Minibinder variants against a single-stranded DNA-binding protein from Bacilli

The target is a single-stranded DNA-binding protein from Bacilli.

Target sequence: MNQVGIVGRLTKDPAMRVMNEGRIHTSFIVAVSRNYKNQKGDVETDFVLCSTWGRPAHNVSKYCTKGSLVAVTGRLHSRHYDKEDGTRVYVTEVVGDQIRFLDKRKGKEESAHKQPEPESEADFDFQPPGTDGVNV

Starting minibinder sequence: SLRDMNYIFIMLQFDFIAESFKDGSLAEARRFMEEVVRDFVRDGDSELVRDALRVMARKYPRFAGIFRDLDRRVQ

All structures and binding changes described here are predicted by a computational model, not observed in experiments.

The first design makes the edit E28S in binder helix 2, and its predicted strength of binding stays about the same. The starting binder cannot be placed reliably on the target, so the contacts of E28 are unknown, and S28 finds no lasting partner. The start remains the parent, the best design so far and the one that receives the next edit.

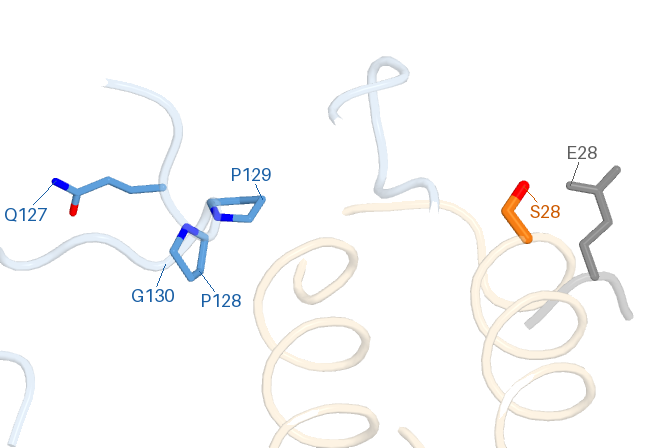
E28S near target Q127, P128, P129 and G130, with the old side chain gray, the new one orange and target residues blue. Only one of the repeated predictions is pictured each time, with dashes for its possible hydrogen bonds; only those that persist from model to model count as bonds in the text.

The V36L edit, also in helix 2, is roughly neutral with respect to predicted affinity. The longer leucine only grazes target R17, apparently too little to matter, and V36 stays.

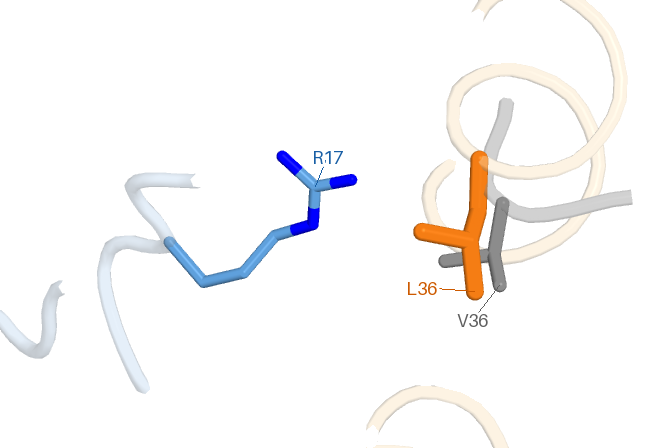
V36L beside target R17.

In comparison to the parent, the binder carrying the loop edit S25P shows essentially no change in computed affinity. Proline restricts the backbone, but P25 makes no sustained contact with the target, and the edit is dropped.

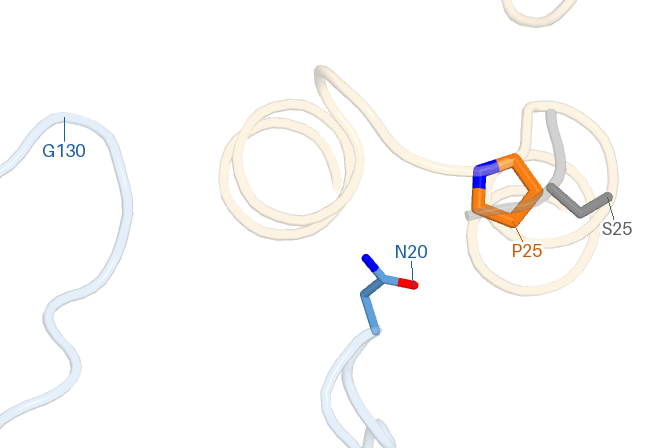
S25P with target N20 and G130.

For the F16T variant, in helix 1, the predicted strength of binding grows. Where the parent had no well-defined placement, T16 now rests against target H25 and W53. The edit both removes a large ring and adds a hydroxyl, and this design alone cannot separate the two effects. F16T is carried forward.

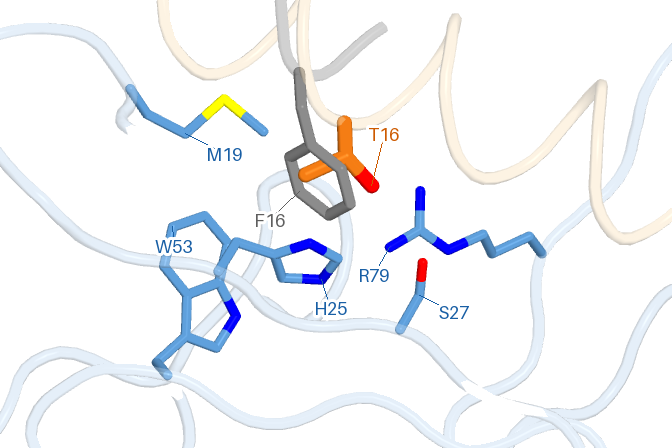
F16T among target M19, H25, S27, W53 and R79.

The T16Y edit is about neutral for modelled affinity. Tyrosine keeps the threonine's contacts with target H25 and W53, lies against E93, and hydrogen-bonds to S51, R79 and E93. Binder D15 also gains a hydrogen bond to target Y81, yet the added contacts bring no clear benefit. Since a large ring fits here, size is unlikely to be what held phenylalanine back. The hydroxyl shared by threonine and tyrosine may better suit this partly polar patch. The parent keeps T16.

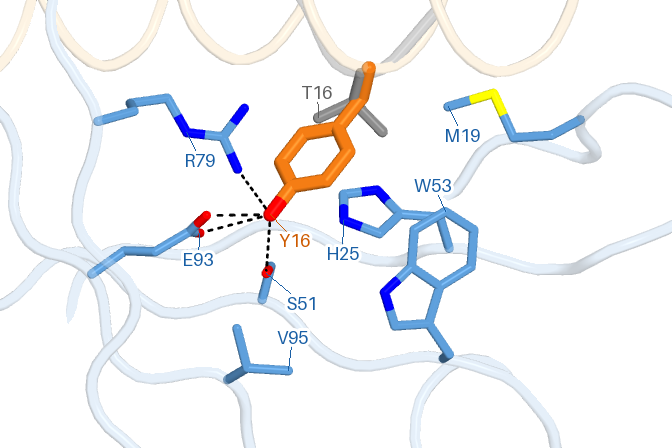
T16Y with target H25, S51, W53, R79 and E93.

Compared with the parent, the binder carrying M56S in helix 3 shows a loss of predicted affinity. M56 leans on target Y81, whereas the short serine has no stable contact. Binder D15 also loses its salt bridge to target R79 and its contact with Y81. New interactions from binder D4, Y7 and I8 to target K83, D82 and Y81, respectively, do not compensate. The methionine may help seat the binder around Y81, and it is retained.

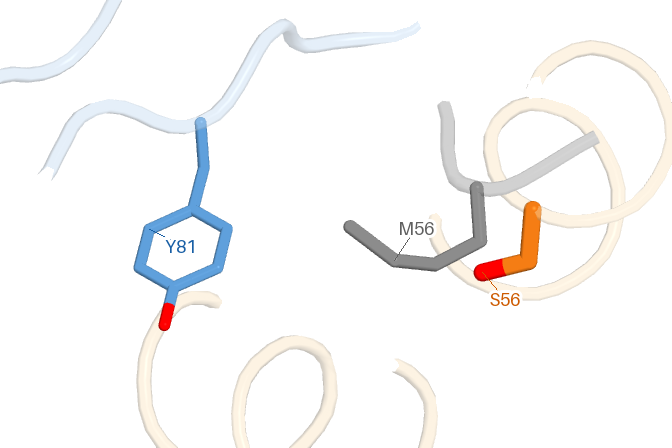
M56S beside target Y81.

For the I17E variant, in helix 1, the computed strength of binding shrinks sharply. I17 lies against target M19, and with glutamate in its place the binder no longer docks in a reliable position. A likely reason is the cost of pressing a charge against a nonpolar methionine. The edit is discarded.

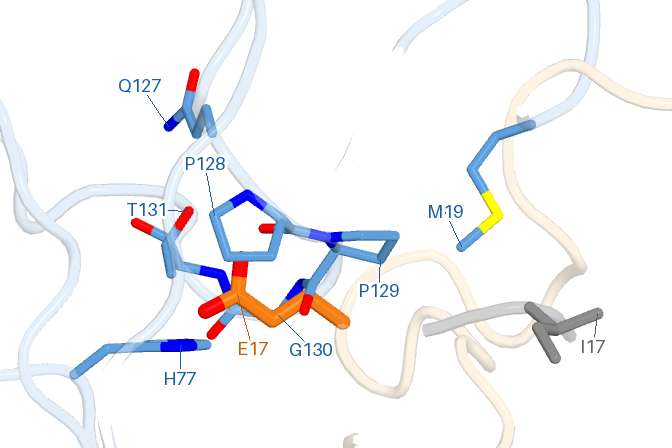
I17E laid onto the parent's pose, with target M19, H77 and Q127 to T131.

The M11R edit in helix 1 leaves expected affinity about where it was. Arginine contacts target Y81, as methionine did. Elsewhere, binder F32 meets target R17, while binder F40 touches target K12 and binder D45 forms a salt bridge with it. Against that, binder D15 lets go of target R79 and Y81, and binder T16 of target H25. These shifts may offset one another, and M11 stays.

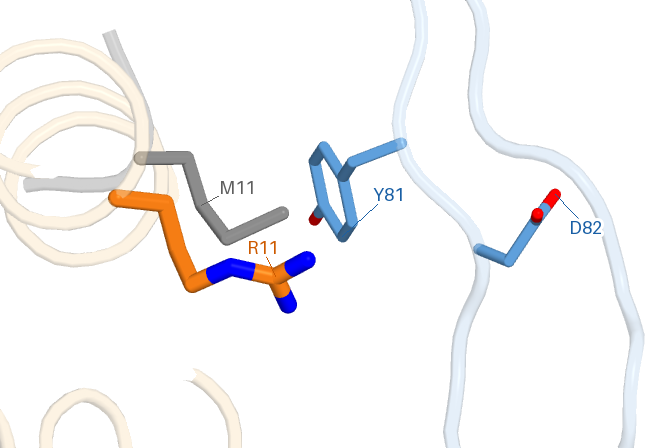
M11R with target Y81 and D82.

Relative to the parent, the binder carrying S20L in helix 1 shows a large loss of predicted affinity. Binder S20 touches target M19 and hydrogen-bonds with target N20, through both its own backbone and the target's. With leucine, the binder's placement becomes uncertain. A bulky side chain unable to hydrogen-bond probably suits this close, polar approach poorly. S20 is kept.

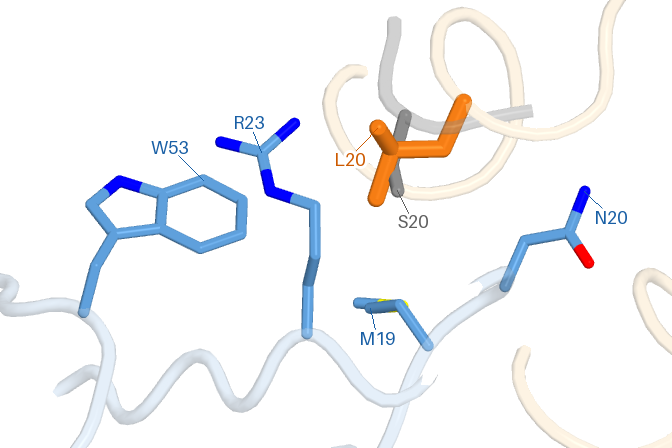
S20L with target M19, N20, R23 and W53.

For the I8A variant, in helix 1, the modelled strength of binding grows substantially. Both residues contact target V91, so the differences lie elsewhere. Binder Y7 reaches target V89, binder D15 hydrogen-bonds to target Y81 and binder F32 meets target R17, while binder L12 leaves target R79. Alanine favors helices and lacks isoleucine's branch next to the backbone, which may let the helix settle better on the target's strands. This design, with F16T and I8A, becomes the parent.

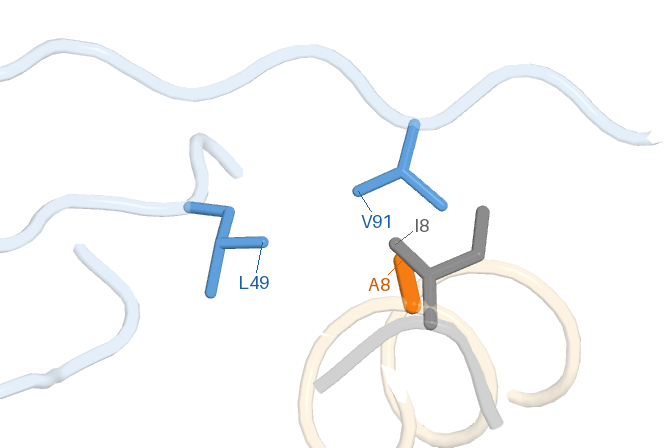
I8A near target L49 and V91.

The D15W edit in helix 1 reduces predicted affinity. Aspartate forms a salt bridge with target R79 and a hydrogen bond with Y81. Tryptophan spreads over target R79, Y81 and V91 but makes neither bond. Several other contacts rearrange, and the salt bridge from binder D51 to target K83 disappears. The broader packing seems not to repay the lost charge pairing, so D15 stays.

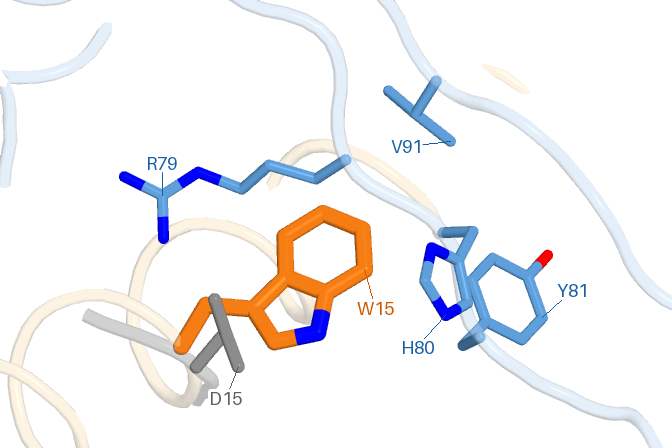
D15W with target R79, H80, Y81 and V91.

In comparison to the parent, the binder carrying F32L in helix 2 shows a gain in computed affinity. Phenylalanine touches target R17 and V18, while leucine keeps R17 and trades V18 for M19. Binder F9 also picks up target K12. Leucine may round out the nonpolar cluster at target M19, where binder I17 already sits. F32L joins the parent.

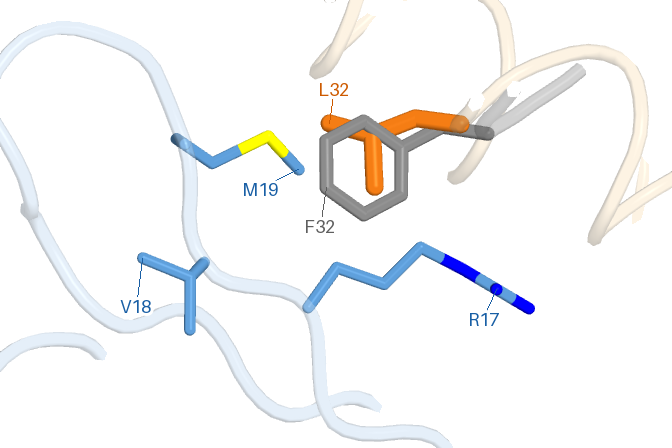
F32L beside target R17, V18 and M19.

For the A8L variant, the predicted strength of binding persists. Leucine contacts target V91 as alanine does. Binder L12 and L32 lose touch with target E93 and R17, respectively, and binder D15 loses its hydrogen bond to target Y81, at no evident cost. Leucine is as large as isoleucine, so the earlier gain from I8A more plausibly reflects shape or helix preference than size. The parent keeps A8.

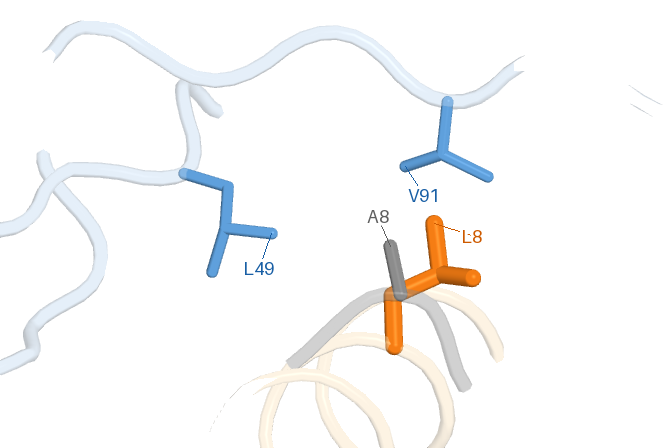
A8L near target L49 and V91.

The S20N edit is close to neutral with respect to modelled affinity. The binder's new asparagine still touches target M19 and hydrogen-bonds to the backbone of target N20, although the bond from the binder's own backbone is gone. Together with S20L, this suggests that hydrogen bonding matters more here than being as small as serine. The edit is not carried forward.

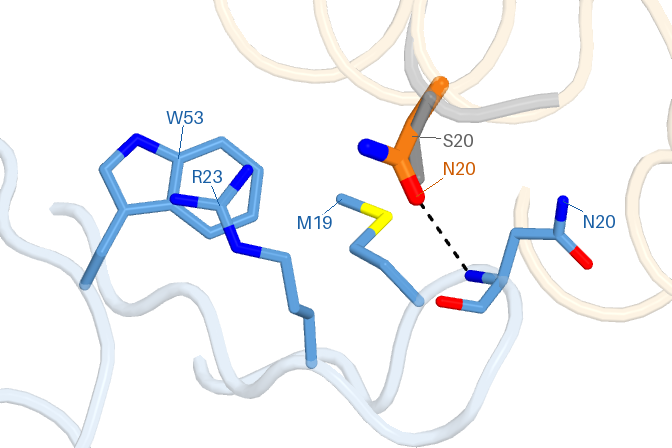
S20N with target M19, N20, R23 and W53.

Set against the parent, the binder carrying F9L in helix 1 shows a gain in predicted affinity. F9 contacts target K12, A15, S27, F28, I29 and L49. Leucine keeps only S27, I29 and L49, and binder Q13 gains a hydrogen bond to target S27. The smaller side chain may fit this strand surface more comfortably and allow Q13 to approach. F9L is added to the parent.

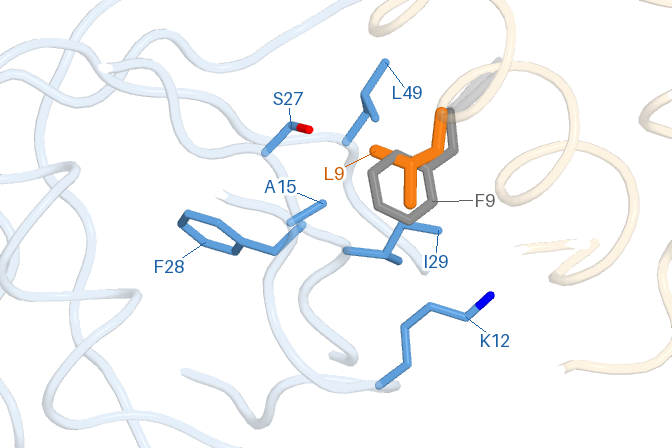
F9L among target K12, A15, S27, F28, I29 and L49.

For the M11W variant, the expected strength of binding holds about level. Tryptophan extends methionine's contact with target Y81 to R79, H80 and V91. Hydrogen bonds appear from binder T16 to target R79 and from binder K59 to the backbone of target H80, while binder A8 and L32 lose target V91 and R17, respectively. As with M11R, the interface seems to rearrange without net benefit, and M11 stays.

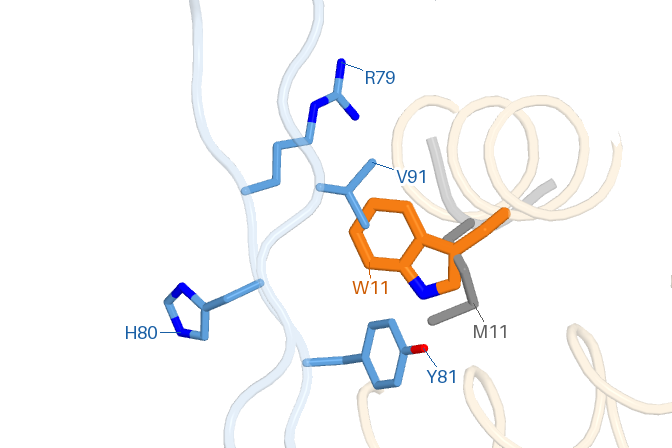
M11W with target R79, H80, Y81 and V91.

The best design overall carries I8A, F9L, F16T and F32L. It is predicted to bind far better than the start, with a confidently modelled interface.

Final sequence: SLRDMNYALIMLQFDTIAESFKDGSLAEARRLMEEVVRDFVRDGDSELVRDALRVMARKYPRFAGIFRDLDRRVQ

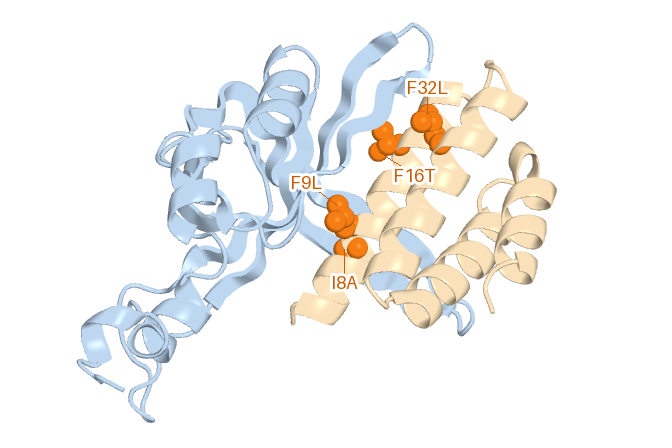
The whole final complex, with the target pale blue, the binder pale orange and the side chains that differ from the start as orange spheres.

The predictions favor a binder that lays helix 1 across the target's strands. Moderately sized aliphatic side chains suit much of this surface: binder L9 on target I29 and L49, and binder I17 and L32 around target M19. Binder position 8, over target V91, takes alanine or leucine. Polar groups are favored at binder position 15 (aspartate, paired with target R79), position 16 (threonine or tyrosine, by target H25 and W53) and position 20 (serine or asparagine, bonded to the backbone of target N20). Binder position 11 tolerates methionine, arginine or tryptophan against target Y81. Salt bridges also join binder E35 and D39 to target R17, and binder D43 and D45 to target K12, though no edit tests them.

In the binder, the predictions disfavor phenylalanine at 9, 16 and 32, isoleucine at 8, tryptophan at 15, serine at 56, and especially glutamate at 17 or leucine at 20. Larger side chains that add contacts do not by themselves improve predicted binding, and matching the local shape and polarity appears to count for more.